# Minibinder variants against an Actinomyces sensory transduction regulator

The binder covers two adjoining surfaces of its target, a putative bacterial sensory transduction regulator from Actinomyces. One is a largely hydrophobic patch between target helices, where binder helix 1 lies. The other is a set of strands bordered by acidic loops, covered mainly by binder helix 5. All structures and binding outcomes here are computed predictions, and none comes from an assay.

Target sequence: MAWWNEPAGDQTPQVTIDRVAAWFDDNGFTYTRKQDDSAIVAGFDEYSYVVAIVDENLLAIYARSWLNLPEDADVTVTLRDLLNTLNRSQAIPSLSSFVDDDGRQVAAEVAVSVAEGLNDAQLANILDTSLQVIIANFEELGEIVNRGQNIQGAGQ

Starting binder: SLISEIANAFLQALNDSGGLEALLERGDDKFPSVDELLEIGREEFGFSDETVDDLRKKYEDAVEKYPDDPVKIRRAKRFVRNFIEDYELFLN

Computed backbone of the complex, before any changes:
Amino acid sequence: MAWWNEPAGDQTPQVTIDRVAAWFDDNGFTYTRKQDDSAIVAGFDEYSYVVAIVDENLLAIYARSWLNLPEDADVTVTLRDLLNTLNRSQAIPSLSSFVDDDGRQVAAEVAVSVAEGLNDAQLANILDTSLQVIIANFEELGEIVNRGQNIQGAGQ
Amino acid sequence: SLISEIANAFLQALNDSGGLEALLERGDDKFPSVDELLEIGREEFGFSDETVDDLRKKYEDAVEKYPDDPVKIRRAKRFVRNFIEDYELFLN
Repeated sequence: MAWWNEPAGDQTPQVTIDRVAAWFDDNGFTYTRKQDDSAIVAGFDEYSYVVAIVDENLLAIYARSWLNLPEDADVTVTLRDLLNTLNRSQAIPSLSSFVDDDGRQVAAEVAVSVAEGLNDAQLANILDTSLQVIIANFEELGEIVNRGQNIQGAGQ
Repeated sequence: SLISEIANAFLQALNDSGGLEALLERGDDKFPSVDELLEIGREEFGFSDETVDDLRKKYEDAVEKYPDDPVKIRRAKRFVRNFIEDYELFLN
């Protein structure tokens, strides 16, 4: 019996899609479950999220920003440098870029081992914190883009 | 700081590329309408009426609140598109 998680007989049951869905229900988020119960697609604060559980072992949260950046080589290289620098400075989320039909986008991902299970407070905290840090990163990147287009030569 | 220097390089590259004006010229005309996207969600993916109504309301609220702001209306449409695309992407 692990001394660091015993004080009230706390249990860390398996993390399941049912428990994630219950969290979204409690918060009133728009969501739908995948038919195979591998993941949930949810909407929060103008972003779409995928929350998946892989092999009962990994809770993964994925989101895309809608920056619609140009695909120019200089934009691509400097964005990669920026995202790499942010990734080195923070534990979560992990940031990456990709190209879709609307241009170059930024994705964010949080992955957490849940092999030992989580109690409800731990699960709620992980979900809430992950969404908040993803949104903060997307809003920061969006602000950088807006600042550069609104004020040429402002030093940033 | 290093982050500030890298951010400035990114901003310079974005300004050199034409920035937001180029992105706004990628109109949403080539993509399905919100009604068409929601029909895909309902018919092909089995979204509940509640999910469809919530997504529609997000778009309709933006149109009502910001009728003269095409950027905010496009963001609301893009949210619906992203929700559908994320569901479709993870079908496999």

Each mutant is made from, and compared with, the incumbent, meaning the best design so far. Target residues are marked as such; all others belong to the binder.

## 1. Asn8 to Asp, Tyr87 to Ile

Changing Asn8 to Asp and Tyr87 to Ile is predicted to be severely damaging. Asn8, in helix 1, has no stable partner, while Tyr87, in helix 5, lies against target Thr32, Lys34 and Val41. The mutant cannot be placed reliably on the target, and neither mutation can be blamed alone.

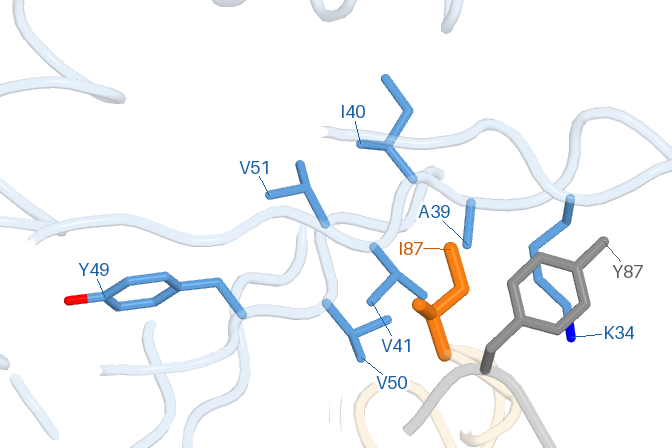
Tyr87 to Ile, overlaid on the earlier pose near target Lys34 and Val41, with the old side chain gray, the new one orange and target residues blue. Throughout, dashed lines are the polar contacts of just the one model drawn; the text follows the consensus of the predictions, so the two can differ.

## 2. Ala76 to Ser, Arg78 to Pro

Ala76 to Ser with Arg78 to Pro is predicted to be damaging. Ala76 makes no lasting contact, but Arg78 forms salt bridges with target Asp100 and Asp102 and rests on target Trp66. Proline removes the charge and may distort helix 5, although the mutant's binding mode is uncertain.

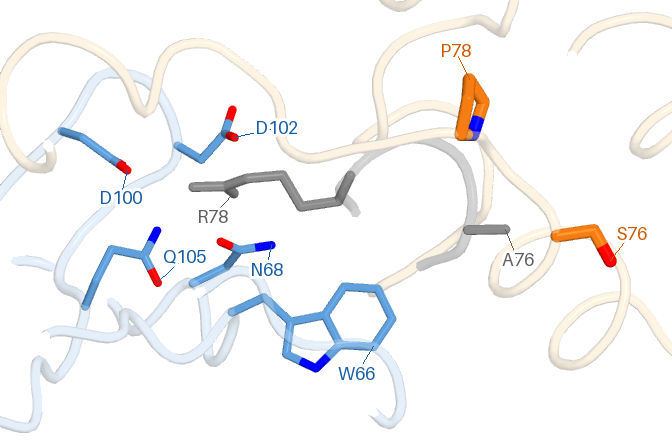
Arg78 to Pro and Ala76 to Ser, overlaid on the earlier pose near target Trp66, Asp100 and Asp102.

## 3. Asp54 to Glu

In helix 4, Asp54 to Glu is predicted to be damaging. Aspartate hydrogen-bonds to target Thr30. Glutamate keeps the charge, so its extra length may suit that bond poorly, but there is no dependable model to confirm this.

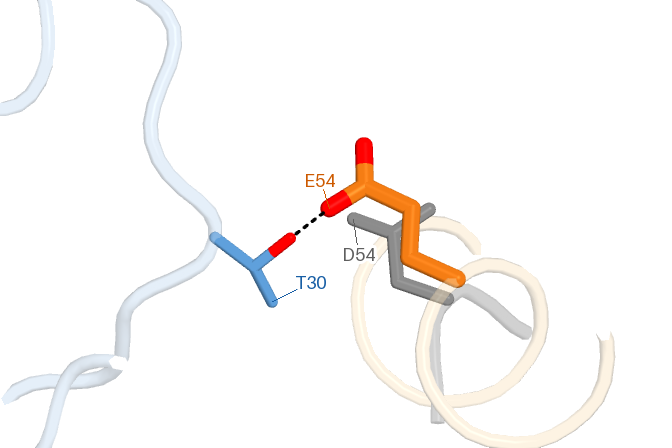
Asp54 to Glu beside target Thr30.

## 4. Phe83 to Thr

Phe83 to Thr is predicted to be highly damaging. The helix 5 ring spans target residues Thr30 to Thr32 and Val41 to Gly43. No convincing complex emerges with threonine, which is small and polar and probably covers this surface poorly.

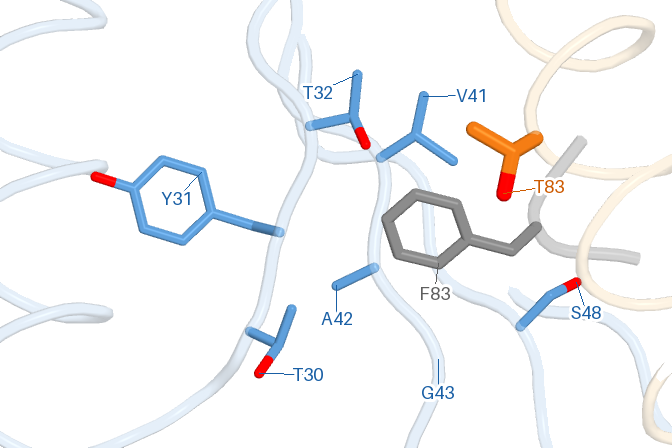
Phe83 to Thr near target Thr30, Val41 and Gly43.

## 5. Asn82 to Leu

Mutating Asn82 to Leu in helix 5 is predicted to be damaging. Asparagine only grazes target Ser48 and Arg64, and the mutant's placement is unresolved, so contacts explain little. Leucine may be ill suited to these polar neighbours.

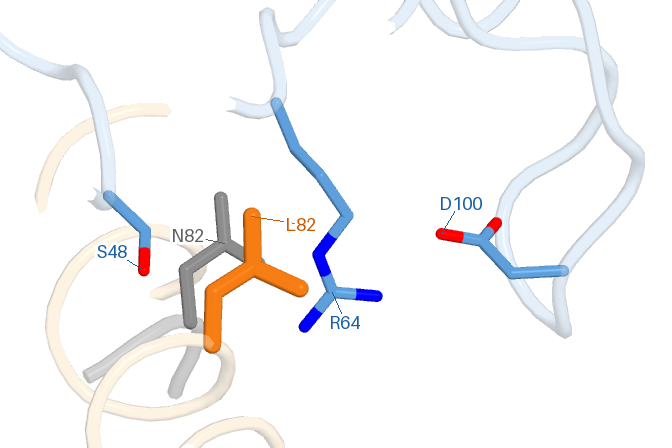
Asn82 to Leu near target Ser48, Arg64 and Asp100.

## 6. Phe10 to His, Arg75 to Tyr

Together, Phe10 to His and Arg75 to Tyr are predicted to be severely damaging. Phe10, in helix 1, sits among target Leu69, Leu79, Ile144 and Val145, while Arg75, in helix 5, leans on target Trp66. Polar histidine in a hydrophobic pocket is a plausible cause, but its effect is not isolated and the modelled complex is unreliable.

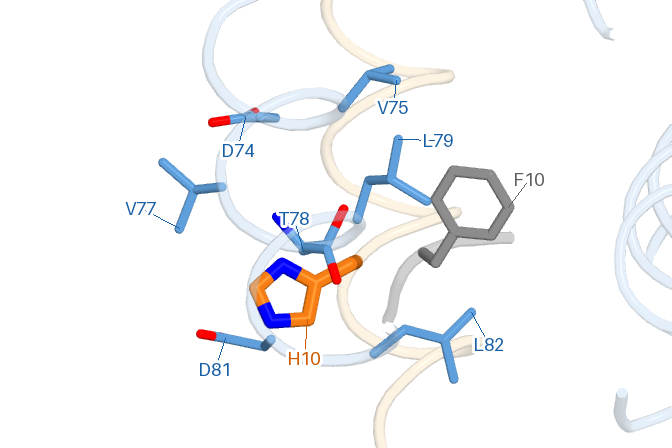
Phe10 to His, overlaid on the earlier pose near target Thr78, Leu79 and Leu82.

## 7. Ile3 to Ala, Ile6 to Trp

The pairing of Ile3 to Ala and Ile6 to Trp is predicted to be damaging. Both helix 1 isoleucines touch target Thr85, and Ile6 also meets target Asp81 and Leu82. Without a trustworthy structure, lost packing and crowding by tryptophan both remain possible.

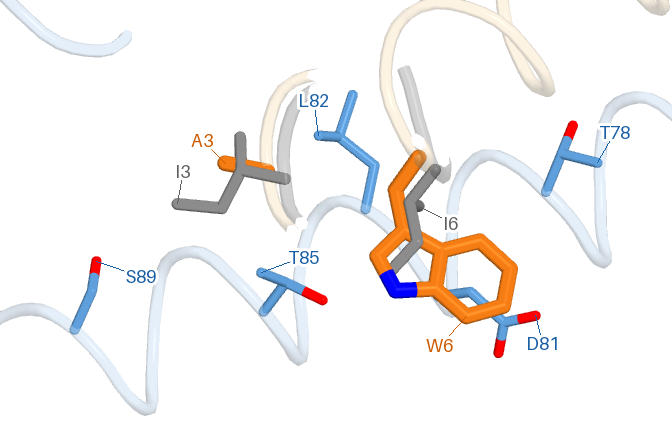
Ile6 to Trp and Ile3 to Ala near target Asp81, Leu82 and Thr85.

## 8. Leu14 to Thr, Asp86 to Glu

Leu14 to Thr plus Asp86 to Glu is predicted to be strongly damaging. Leu14, in helix 1, contacts target Pro70 and Val145. Asp86, in helix 5, hydrogen-bonds to target Ser48 and pairs with target Arg64. Added polarity at the first site or added length at the second could be responsible; the mutant has no well-defined placement. The starting design remains the incumbent.

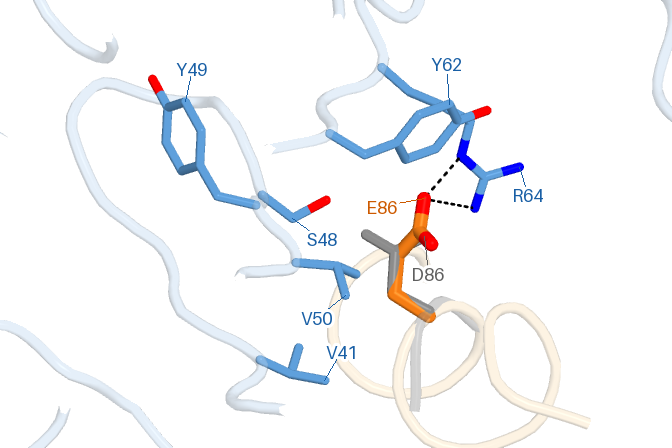
Asp86 to Glu near target Ser48, Val50 and Arg64.

## 9. Ile6 to Ala, Tyr87 to Ala

Changing Ile6 to Ala and Tyr87 to Ala is predicted to be strongly advantageous, and both are carried forward. Ala6 keeps only target Leu82, and Ala87 just brushes target Val41. Elsewhere, Ile3, Ala7 and Ala13 gain contacts with target Leu86, Ile144 and Thr78, respectively, while Arg78 loses its salt bridge to target Asp100. Less bulk may let helix 1 settle better, though neither alanine is tested alone.

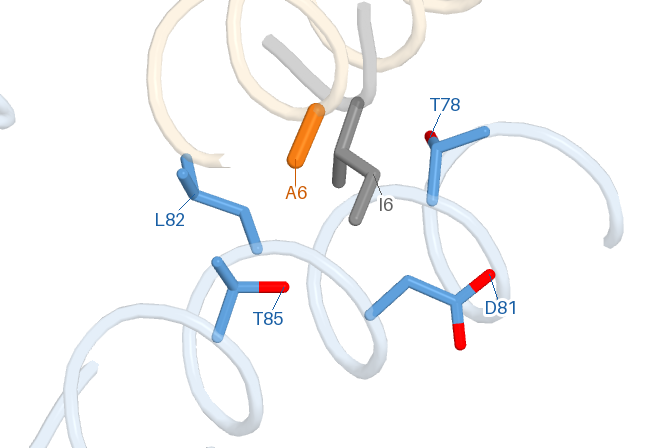
Ile6 to Ala near target Asp81, Leu82 and Thr85.

## 10. Leu91 to Phe

At the end of helix 5, Leu91 to Phe is predicted to be advantageous and joins the incumbent. Phenylalanine retains leucine's packing against target Thr32, Arg33, Lys34, Ala39 and Val41, and adds target Ile40. The backbone hydrogen bond to target Lys34 passes from position 91 to Phe90. The broader ring probably covers this patch more fully.

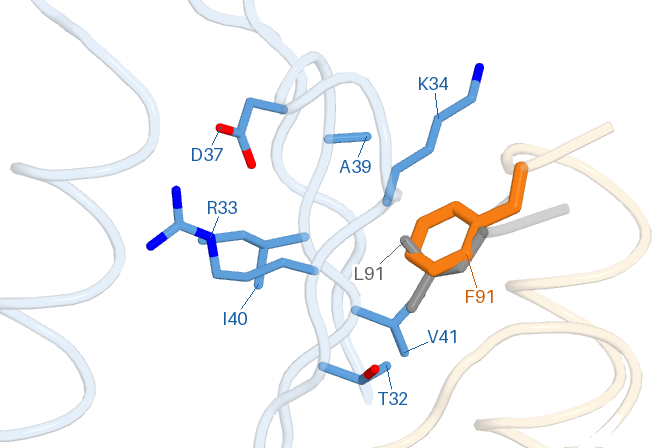
Leu91 to Phe near target Lys34, Ile40 and Val41.

## 11. Phe83 to Ala

Phe83 to Ala is predicted to be severely damaging. In the incumbent, the ring's partners include target Val41, Ala42, Gly43 and Ser48. The mutant cannot be positioned with confidence, and a methyl group likely offers too little hydrophobic surface.

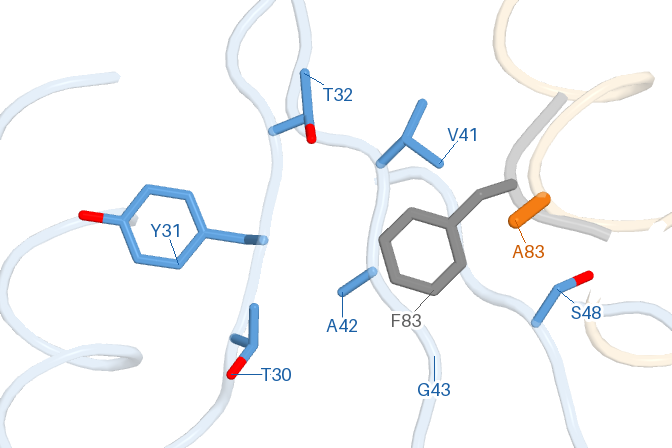
Phe83 to Ala near target Val41, Ala42 and Ser48.

## 12. Leu11 to Asn, Phe83 to Val

Combining Leu11 to Asn with Phe83 to Val is predicted to be highly advantageous, and this mutant becomes the incumbent. In helix 1, position 11 trades packing on target Gly148 for a hydrogen bond to the backbone of target Ile144. Val83 keeps only target Ala42 and Ser48, while Phe47 reaches target Val41 and Glu50 reaches target Thr30.

Valine is larger than alanine and lacks threonine's hydroxyl, so it may preserve a hydrophobic contact while making room for its neighbours. Its contribution cannot be separated from that of Asn11.

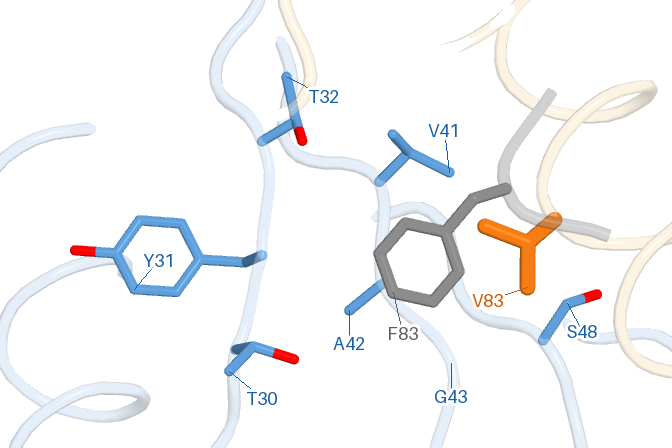
Phe83 to Val near target Val41, Ala42 and Ser48.

## 13. Thr51 to Val, Val83 to Phe

Thr51 to Val with Val83 to Phe is predicted to be strongly damaging. In helix 4, Val51 touches target Thr32 but loses threonine's hydrogen bond to the backbone of target Tyr31. Phe83 regains broad contacts, including target Thr30 and Val41, as Glu50 and Phe47 lose those partners. The missing bond, competition for space, or both may account for the result.

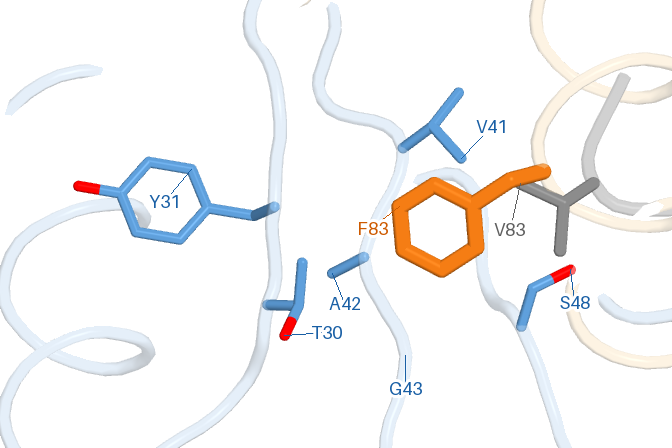
Val83 to Phe near target Thr30, Val41 and Ser48.

## 14. Phe47 to Ala

The loop mutation Phe47 to Ala is predicted to be severely damaging. The ring covers target Thr32 and Val41, whereas alanine scarcely reaches the former. Losing this hydrophobic cover is the likely cause, though contacts also shift elsewhere.

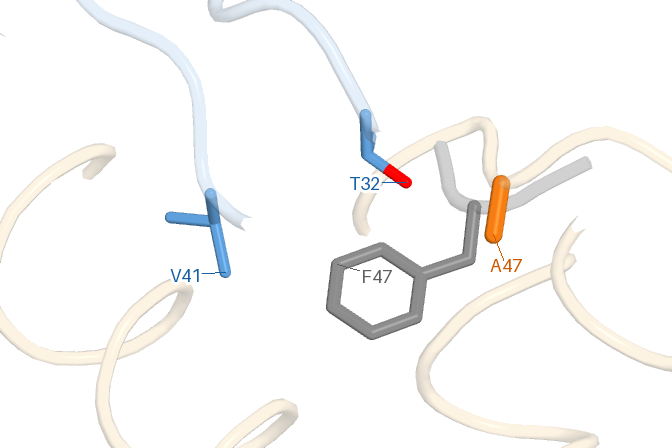
Phe47 to Ala beside target Thr32 and Val41.

## 15. Ala6 to Leu, Phe79 to Ala

Ala6 to Leu with Phe79 to Ala is predicted to be tolerated, with no clear gain, so the incumbent stays. Leu6 adds target Asp81 and Thr85. In helix 5, Ala79 keeps target Glu46 but gives up target Gly43, Phe44 and Tyr47. The effects may cancel, or both may be small.

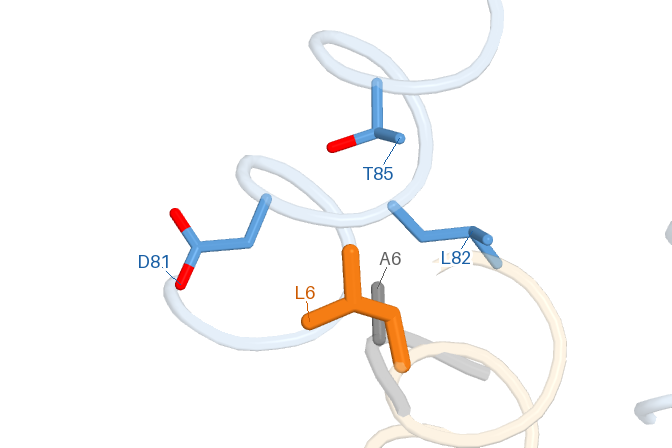
Ala6 to Leu near target Asp81, Leu82 and Thr85.

## 16. Leu20 to Gln, Arg78 to Thr

Leu20 to Gln and Arg78 to Thr are predicted to be tolerated as an essentially neutral pair, and neither is retained. In helix 2, Gln20 leaves target Trp66 and hydrogen-bonds to target Gln149 and the backbone of target Leu67. Thr78 loses arginine's salt bridges but hydrogen-bonds to target Asn68 and Asp102, and removes a positive charge near target Arg64. These exchanges may roughly balance.

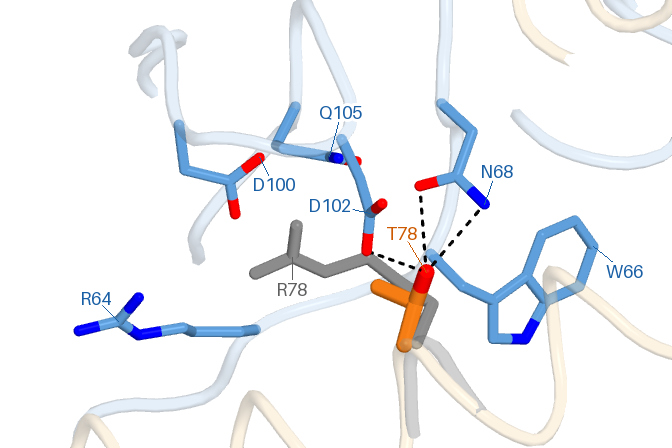
Arg78 to Thr near target Arg64, Asn68 and Asp102.

## 17. Phe10 to Leu, Arg26 to Lys

The mutant carrying Phe10 to Leu and Arg26 to Lys is predicted to be damaging to binding. Leu10 no longer reaches target Leu82, Ile144 or Val145. In helix 2, Lys26 keeps neither arginine's salt bridge to target Glu71 nor its hydrogen bond to the backbone of target Asp102. Either loss could matter, even though both mutations look conservative.

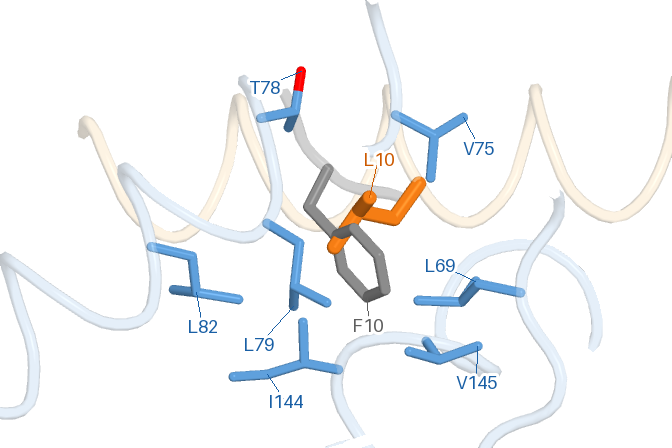
Phe10 to Leu near target Leu69, Leu82, Ile144 and Val145.

## 18. Asp86 to Tyr

Asp86 to Tyr is predicted to be highly damaging. Tyrosine spreads across the strands and hydrogen-bonds to the backbone of target Ala63, but forfeits the hydrogen bond to target Ser48 and the salt bridge to target Arg64. Wider packing apparently cannot replace these polar interactions.

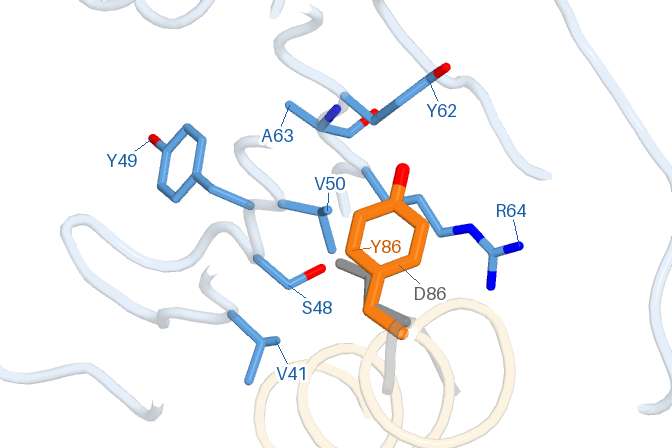
Asp86 to Tyr near target Ser48, Ala63 and Arg64.

## The final design and what the target favors

Mutant 12 is the best design overall and is predicted to bind far better than the start. It carries Ile6 to Ala, Leu11 to Asn, Phe83 to Val, Tyr87 to Ala and Leu91 to Phe.

Final binder: SLISEAANAFNQALNDSGGLEALLERGDDKFPSVDELLEIGREEFGFSDETVDDLRKKYEDAVEKYPDDPVKIRRAKRFVRNVIEDAELFFN

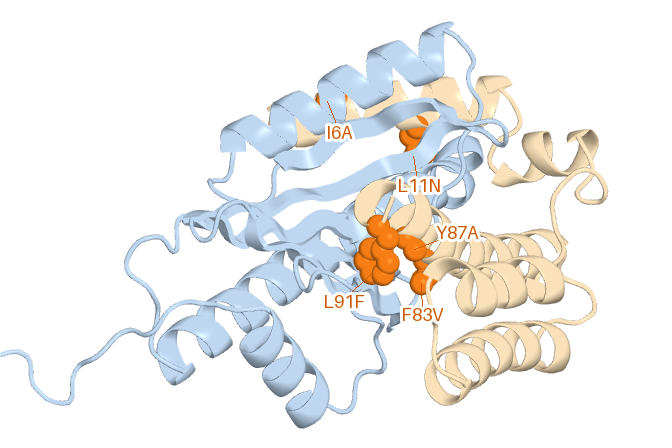
The final complex, with the target pale blue, the binder pale orange and side chains that differ from the start as orange spheres.

On the target's strands, the predictions favor aromatic cover from Phe47 and Phe91, and a short acid at position 86 facing target Ser48 and Arg64. They also prefer Asp54 over glutamate and Asn82 over leucine. Position 83 appears to need a hydrophobic side chain: valine serves in the best design, while alanine and threonine are best avoided.

The remaining preferences rest on paired mutations and are less certain. On the target's helices, the predictions favor Phe10 and Leu14 in the hydrophobic patch, with Asn11 bonding to the target backbone. Elsewhere they favor keeping the polar contacts of Arg26 and Thr51 and using alanine at position 87. Tryptophan at position 6 and proline at position 78 occur only in disfavored mutants. Overall, the predictions favor large rings at selected sites, modest side chains beside them, and no added bulk at the expense of a well-placed polar bond.